An arginine is a charged group at the end of a long, partly greasy chain, and a surface rich in arginines presents a binder with a choice between pairing with the charges and lying against the chains. The site considered here, on a single-strand DNA-binding protein from Nonomuraea, posed that problem on a set of strands and adjoining loops, where arginines sit among glutamates, valines, prolines and a tyrosine. The binder was a nanobody, numbered here sequentially along its chain rather than by an antibody scheme. All structures and effects below are predictions from a structural model, plausible but untested by experiment.

Target sequence: MDHNDVQLTGKLSGAPEHREMPSGDTQTAWRLVVRRPQPRPRAVVDTIRCVTYDPDVTAFVEGLASGDRMEVSGAIRCRIYGPPHAKVWRYVVEVASATRAPVPAAEAVVTC

Starting nanobody: EVQLVESGGGLVQAGGSLRLSCVASGITISDSAMAWYRQPPGNERDWVATIVDEEIVYADSVKGRFTVSRDNAKNTLYLQMNSLEPEDTATYYCWDYENKIWGQGTLVTVSS

This is the structural model for those sequences.
């Protein structure tokens, strides 16, 4: 069995957005800002696109405000767009579970 | 509930320029994977360009002459067409990859 397991902790950036899929499912998408361990003042972040089709995860994310911290578990998915000779790839994390996360020690020191 | 409405087509002489618009409702253009296609009279739809996030890829036949852009405030996707040739004559469509929705199309006629 192939393995695909992603766990991320970061901050919600902006508000989640919803899209009704042709299947009738609701996709919820958001951006998760994940900080790389860097000395100040040069903070480097990765902005990771997250999606979910699970109503419980959607309800959880909707309960958050921008800047709130969360931990997500799921899988990385590759979506491919365009014709076979001119593909454009987009990677997203499909989230199966999400919880609130505490402020990391490095970031807590900075907020002083 | 997703709708795409193209406009800006018309008759133009070879060497001329046109800008097509695709106004979206029910989706957010900035978060969408979109494309421009065209259908020459009596032929199949041909891929013109794909835009996903900040990545734009063009068909070889239009590269360097056509430019895709967005106006997020107007929720609109654009196709700037320069140096038009009679072979560019077609009905132009925008396409939403995720929802699999076409617009109604806008006709571009390029005369010699």
């Amino acid at each position: 069995m192939d393995h695909n397991d992603v766990q991320l902790t970061g901050k919600l950036s902006g508000a989640p957005e919803h899209r009704e899929m042709p299947s009738g499912d609701t996709q919820t998408a958001w951006r998760l800002v994940v900080r790389r361990p860097q000395p100040r003042p040069r903070a480097v972040v990765d902005t990771i696109r997250c999606v979910t089709y699970d109503p419980d995860v959607t309800a959880f994310v909707e309960g958050l405000a921008s800047g709130d911290r969360m931990e997500v578990s799921g899988a990385i998915r590759c979506r491919i767009y365009g014709p076979p000779h001119a593909k454009v790839w987009r990677y997203v994390v499909e989230v199966a579970s999400a919880t609130r996360a505490p402020v990391p020690a490095a970031e807590a020191v900075v907020t002083c | 509930e997703v709708q795409l409405v193209e406009s800006g087509g018309g008759l133009v002489q070879a060497g001329g320029s046109l800008r097509l618009s695709c106004v979206a409702s029910g989706i957010t253009i900035s978060d969408s994977a979109m494309a421009w296609y065209r259908q020459p009279p009596g032929n199949e739809r041909d891929w013109v360009a794909t835009i996903v996030d900040e990545e734009i890829v063009y068909a070889d036949s239009v590269k360097g002459r056509f430019t895709v852009s967005r106006d997020n405030a107007k929720n609109t996707l654009y196709l700037q067409m320069n140096s038009l040739e009679p072979e560019d004559t077609a009905t132009y469509y925008c396409w939403d990859y995720e929802n699999k929705i076409w617009g109604q199309g806008t006709l571009v006629t390029v005369s010699s």

In the starting design, CDR1 lay near target E17 and R19, CDR2 faced target R49, Y81, V88 and R90, and CDR3 reached target R19, R79, Y81 and G82. Framework W47 rested against target P83 and A86. Each variant was made from the best design so far and compared with it, and substitutions always refer to the binder.

The first variant, Y97L, replaced a CDR3 tyrosine that lay against target Y81 and G82 and hydrogen-bonded to the G82 backbone. The predicted effect was negative. Leucine kept only the contact with Y81, suggesting that hydrophobicity alone could not replace the broad aromatic ring.

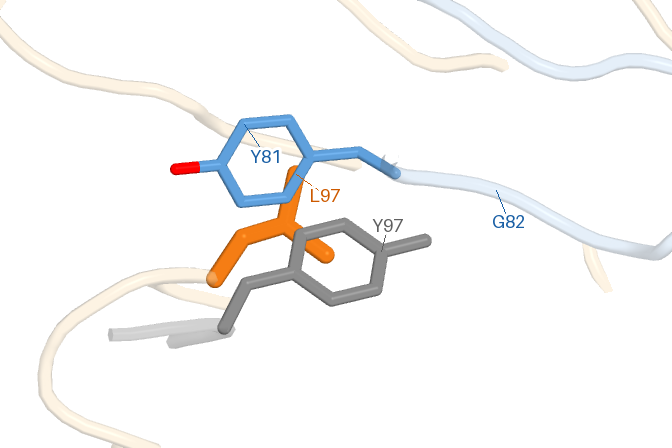
Y97L beside target Y81 and G82, with the old side chain in gray, the new one in orange and target residues in blue. In every panel, a dashed line is a polar contact in that particular model; the description keeps to bonds found in a majority of the models.

T50V changed a CDR2 threonine that touched target V88. Computed binding went down. Valine still met V88 and also reached target G82, so the contacts did not explain the loss.

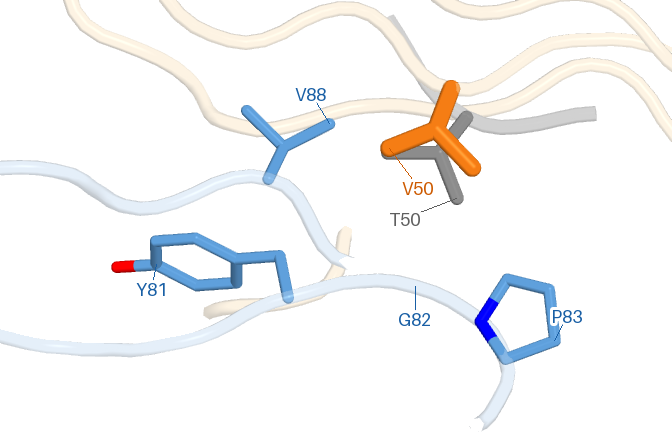
T50V with target Y81, G82, P83 and V88.

Y97W put a larger ring in place of the tyrosine covering target Y81 and G82. Predicted binding was essentially unchanged, and the tyrosine stayed. Tryptophan covered both residues without the hydrogen bond, which implied that the aromatic surface mattered more than the hydroxyl.

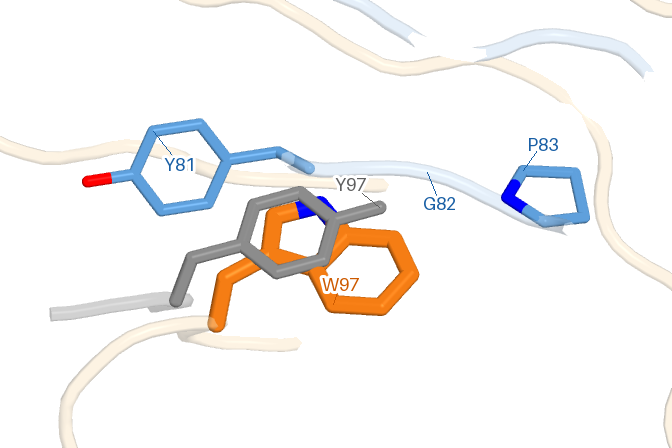
Y97W with target Y81, G82 and P83.

D53S removed a CDR2 aspartate that formed salt bridges with target R49 and R90. The model registered little difference, and the substitution was not kept. Serine hydrogen-bonded to the same arginines, so a negative charge seemed dispensable here.

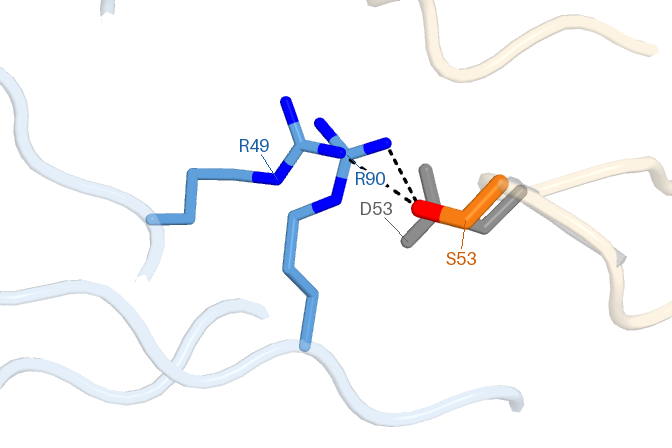
D53S with target R49 and R90.

In CDR1, I27F enlarged a residue that only grazed target R19. The predicted effect was neutral. Phenylalanine made equally marginal contact, its extra bulk apparently finding nothing to cover.

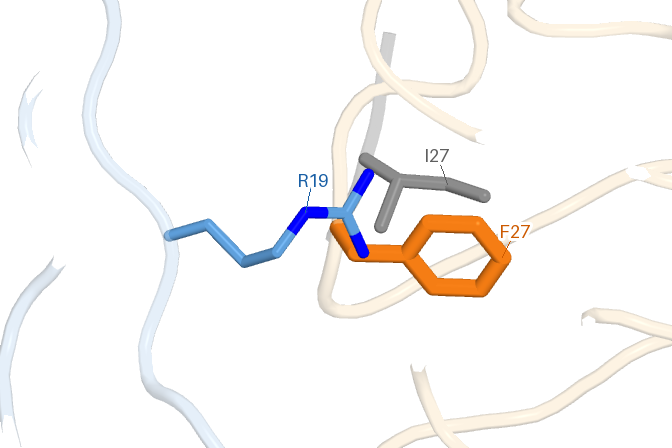
I27F with target R19.

T28Y altered the next residue, a threonine in faint contact with target E17. Computed binding again stayed level, and neither CDR1 substitution was retained. The ring settled against E17 and binder S30 gained a hydrogen bond to it, but binder Y97 lost its bond to target G82, perhaps cancelling the benefit.

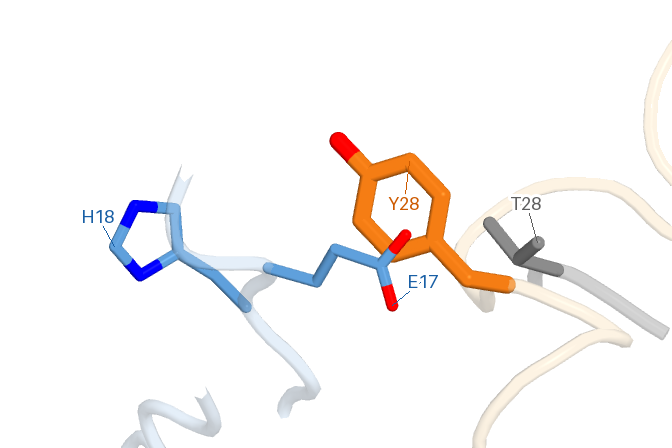
T28Y with target E17 and H18.

V52D introduced a charge at a CDR2 valine nestled among target Y81, V88 and R90. This substitution was expected to hurt. Aspartate formed salt bridges with target R49 and R90 but gave up the nonpolar contacts, and binder D53 lost its own bridge to R90. The new ion pairs were probably poor compensation for leaving a hydrophobic patch uncovered.

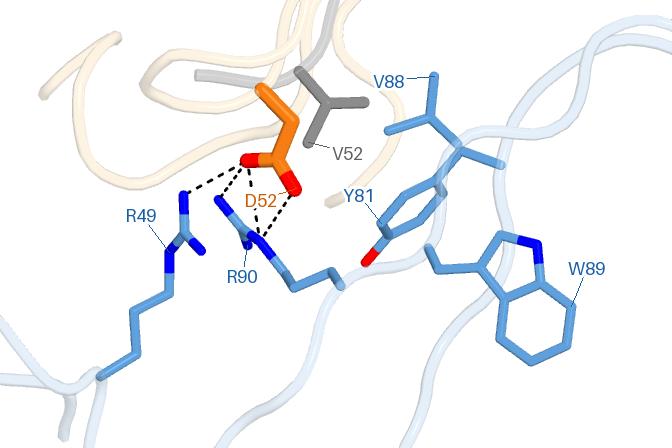
V52D with target R49, Y81, V88, W89 and R90.

V52I/D53W/V57I/N99F changed several residues together. In CDR2, V52 had contacted target Y81, V88 and R90, D53 had paired with R49 and R90, and V57 had touched V88; in CDR3, N99 had only brushed target R19 through P22. The result was a predicted gain, and this became the best design so far. Both isoleucines kept the contacts of the valines. W53 lay against target R49, R90 and V92, while F99 and its neighbour E98 met target M21 and P22. Binder E55 took up a salt bridge with R90. Greater nonpolar coverage was a plausible cause, although this variant could not assign credit to any one substitution.

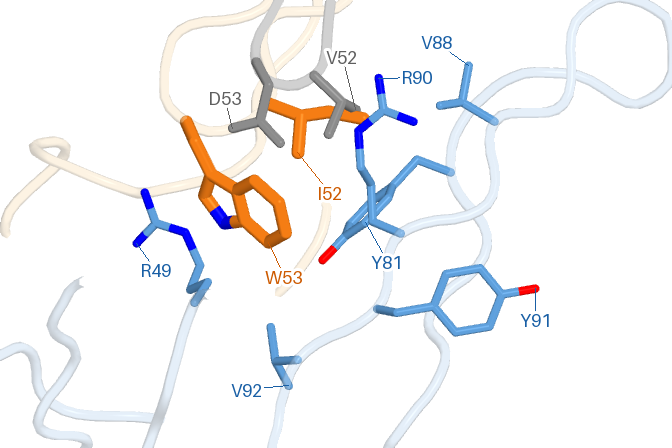
V52I and D53W with target R49, Y81, V88, R90, Y91 and V92.

I52K placed a lysine where the new isoleucine met target Y81, V88 and R90. Computed binding fell sharply, and the model could not place the nanobody with confidence. Presumably a positive charge suited neither the nonpolar patch nor the nearby arginines.

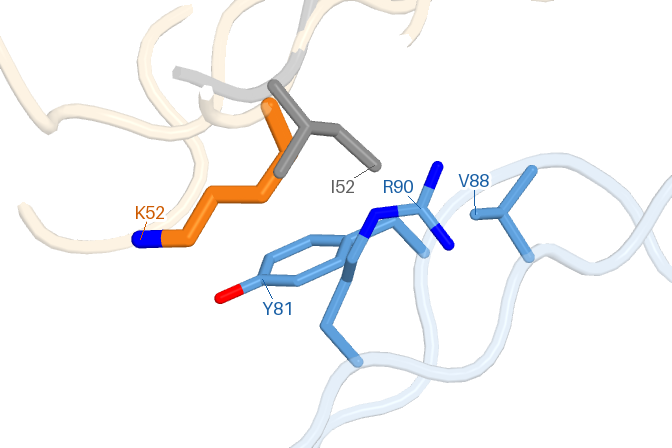
I52K with target Y81, V88 and R90.

D31L replaced a CDR1 aspartate that paired with target R49 but sat near the like charge of target E17. It made no appreciable difference to the prediction and was set aside. Leucine contacted target E17, R19 and A29, while binder E54 picked up a salt bridge to R49, so one set of interactions may simply have replaced another.

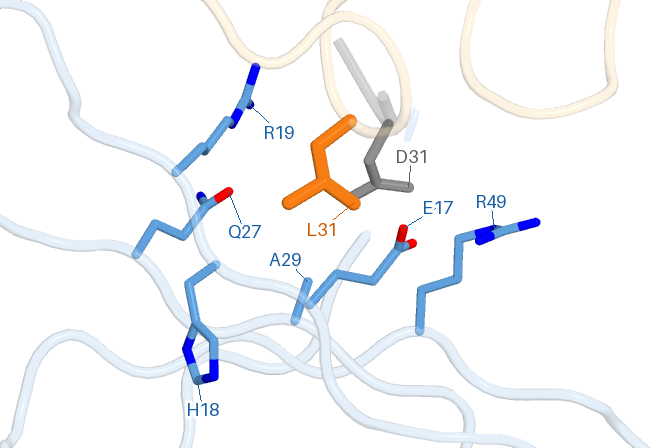
D31L with target E17, H18, R19, Q27, A29 and R49.

Y97N exchanged the tyrosine over target Y81 and G82 for a small polar residue. The predicted loss was large. Asparagine touched only Y81, and binder E98 lost contact with target P22. Together with the leucine and tryptophan results, this pointed to a need for a large aromatic side chain.

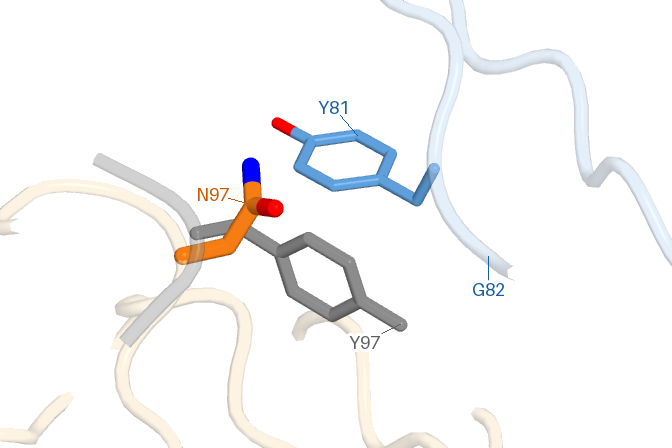
Y97N with target Y81 and G82.

I27L changed the branching of a CDR1 residue that by then had no consistent contact with the target. The predicted effect was positive, and the substitution was carried forward. Leucine made no consistent contact either, but binder S30 and D31 now engaged target E17, and binder E54 paired with target R31. The effect was presumably indirect, perhaps through the shape of the loop.

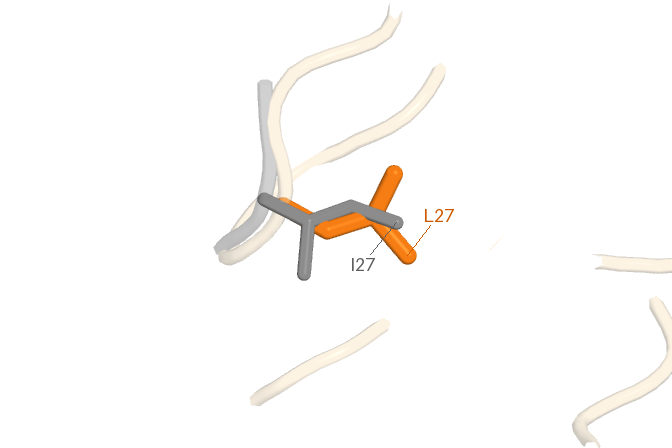
I27L, with no target residue near enough to be drawn.

S30A/A33R/Y97H/F99M altered both CDR1 and CDR3. S30 had hydrogen-bonded to target E17, A33 had touched Y81, Y97 had covered Y81 and G82, and F99 had rested on P22. The combination was expected to hurt severely, and no reliable binding arrangement emerged. Shrinking the ring at 97 or bringing an arginine to this arginine-rich surface could each have contributed, but the causes could not be separated.

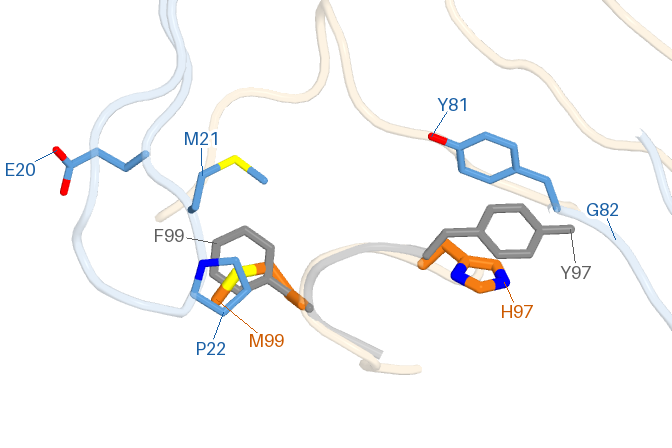
F99M and Y97H with target E20, M21, P22, Y81 and G82, the variant overlaid on the earlier design's pose.

In I52A/W53D/E55L/F99R, the residues replaced were I52, against target Y81, V88 and R90; W53, against R49, R90 and V92; E55, paired with R90; and F99, on P22. Computed binding dropped steeply. The nanobody shifted on the target, with A52 scarcely reaching V88 and L55 touching it. D53 bridged to R49 and R90, while R99 lay against the like-charged target R19. Lost nonpolar coverage and charge repulsion were both likely contributors, though no single substitution could be blamed.

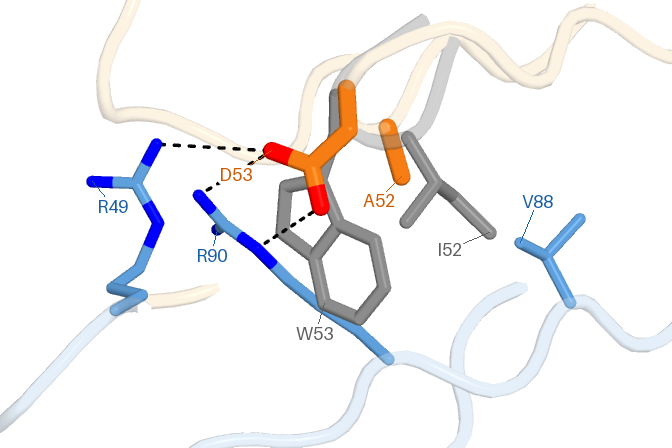
W53D and I52A with target R49, V88 and R90, the old binder overlaid on the new pose.

W53D on its own restored the original aspartate where tryptophan covered target R49, R90 and V92. The predicted effect was strongly negative. Aspartate recovered its salt bridges to R49 and R90 but did not reach V92, and binder D31 lost its contacts with target E17 and R49. This isolated the value of the tryptophan in this design. An indole can lie along arginine side chains and form cation–π interactions with them, which apparently suited this spot better than ion pairing.

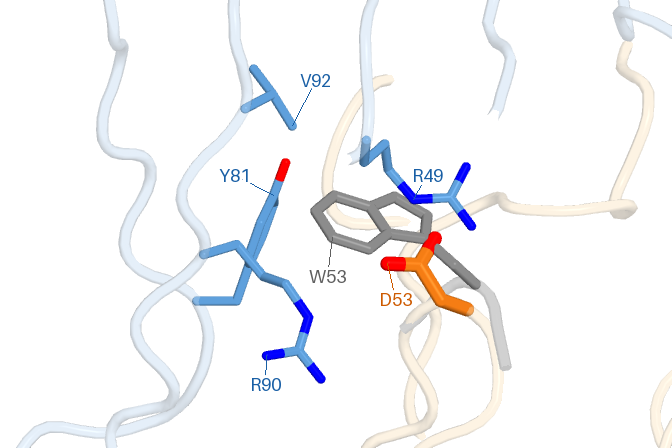
W53D with target R49, Y81, R90 and V92.

S32Y enlarged a CDR1 serine at the fringe of target R19. Computed binding went down. Tyrosine leaned on R19 and hydrogen-bonded to the backbone of target E20, but binder S30 and D31 lost their hold on target E17, and D31 its bridge to R49. The ring may have made its contacts by displacing its neighbours.

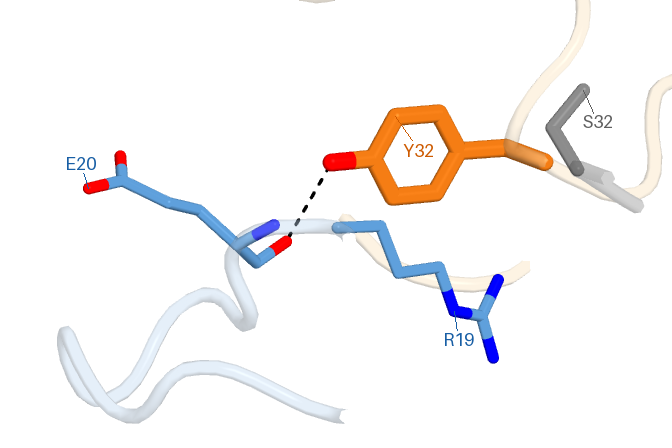
S32Y with target R19 and E20.

A33I added bulk to a CDR1 alanine touching target Y81. There was neither a clear predicted gain nor a clear loss, so alanine remained. Isoleucine met the same tyrosine while binder Y97 lay less closely against target G82, suggesting that the extra size was tolerated but unproductive.

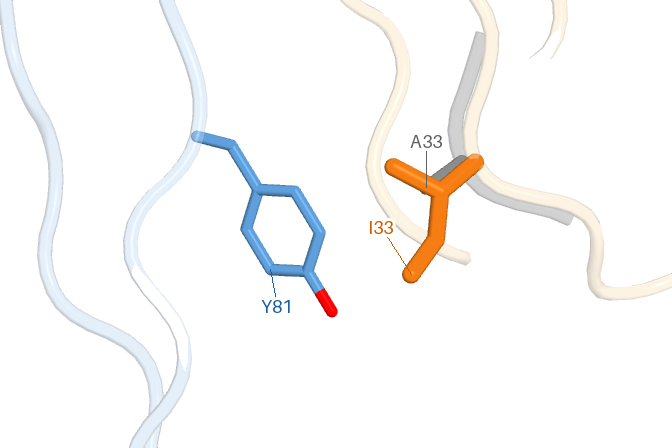
A33I with target Y81.

E55D/D96W/Y97M/F99Y replaced E55 and D96, which formed salt bridges with target R90 and R19 respectively, along with Y97 over Y81 and G82 and F99 on P22. A large predicted loss followed. D55 kept the bridge to R90, and Y99 stayed on P22 while bonding to the E20 backbone. However, W96 found no lasting partner and M97 touched only Y81. Loss of the ring at 97 fitted the earlier pattern, although the other substitutions may have shared responsibility.

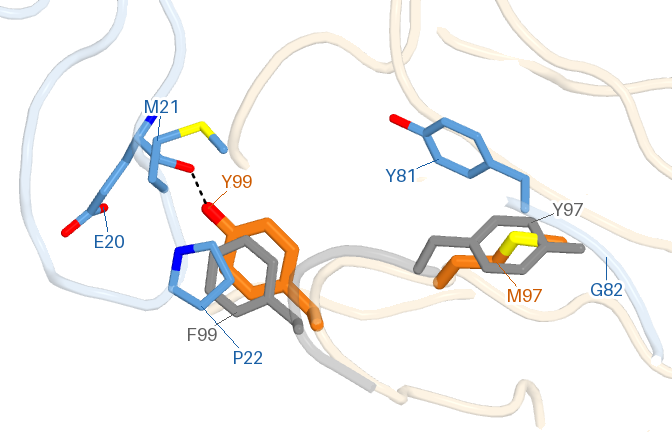
F99Y and Y97M with target E20, M21, P22, Y81 and G82.

E55L alone removed the CDR2 glutamate paired with target R90. It was expected to help and was kept. Leucine lay against R90, the adjacent binder E54 took over the salt bridge, and the backbone of binder Y97 gained a hydrogen bond to target R79. The arginine thus received both nonpolar cover and a countercharge, a likely reason for the gain.

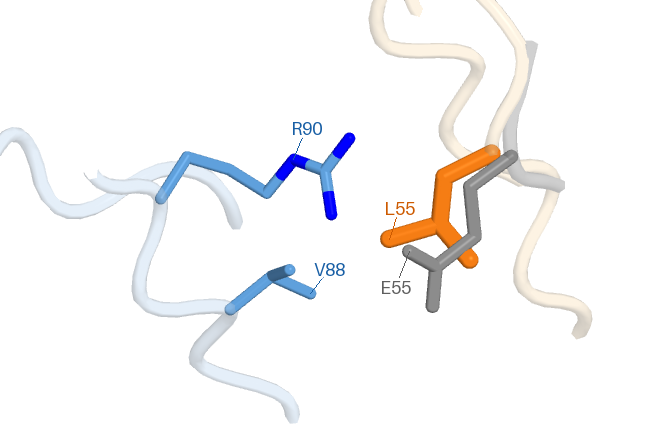
E55L with target V88 and R90.

That variant was the best design overall, carrying I27L/V52I/D53W/E55L/V57I/N99F. Its computed binding was far better than that of the starting nanobody, and its interface was modelled with confidence.

Final nanobody: EVQLVESGGGLVQAGGSLRLSCVASGLTISDSAMAWYRQPPGNERDWVATIIWELIIYADSVKGRFTVSRDNAKNTLYLQMNSLEPEDTATYYCWDYEFKIWGQGTLVTVSS

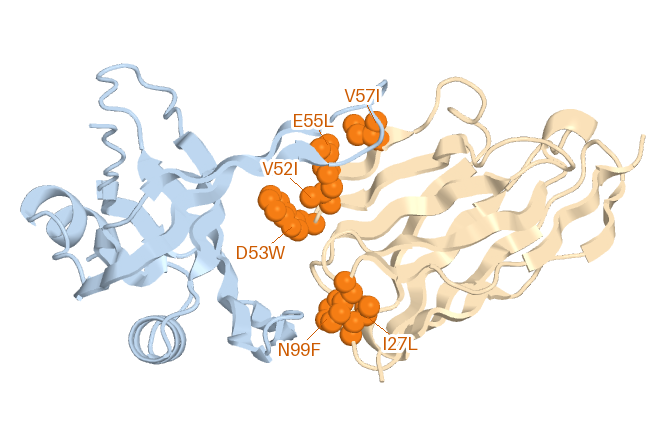
The final complex, with the target in pale blue, the binder in pale orange and side chains that differ from the start as orange spheres.

For this target, the predictions favored nonpolar and aromatic cover, with charged partners alongside. In CDR2, that meant valine or isoleucine at binder position 52 against target Y81, V88 and R90; tryptophan at 53 across R49, R90 and V92; and leucine at 55 against R90, with binder E54 supplying the countercharge. In CDR3, position 97 called for tyrosine or tryptophan over target Y81 and G82. Binder F99 covered target M21 and P22, though its contribution was never isolated, and binder E98 paired with target R79. In CDR1, leucine was preferred at 27, apparently for indirect reasons, and added bulk at 27, 28 or 33 brought no predicted benefit. The predictions argued against either charge at 52, a non-aromatic residue at 97, valine at 50 and tyrosine at 32, and above all against giving up hydrophobic contact at 52 or 53 for a salt bridge to the target's arginines.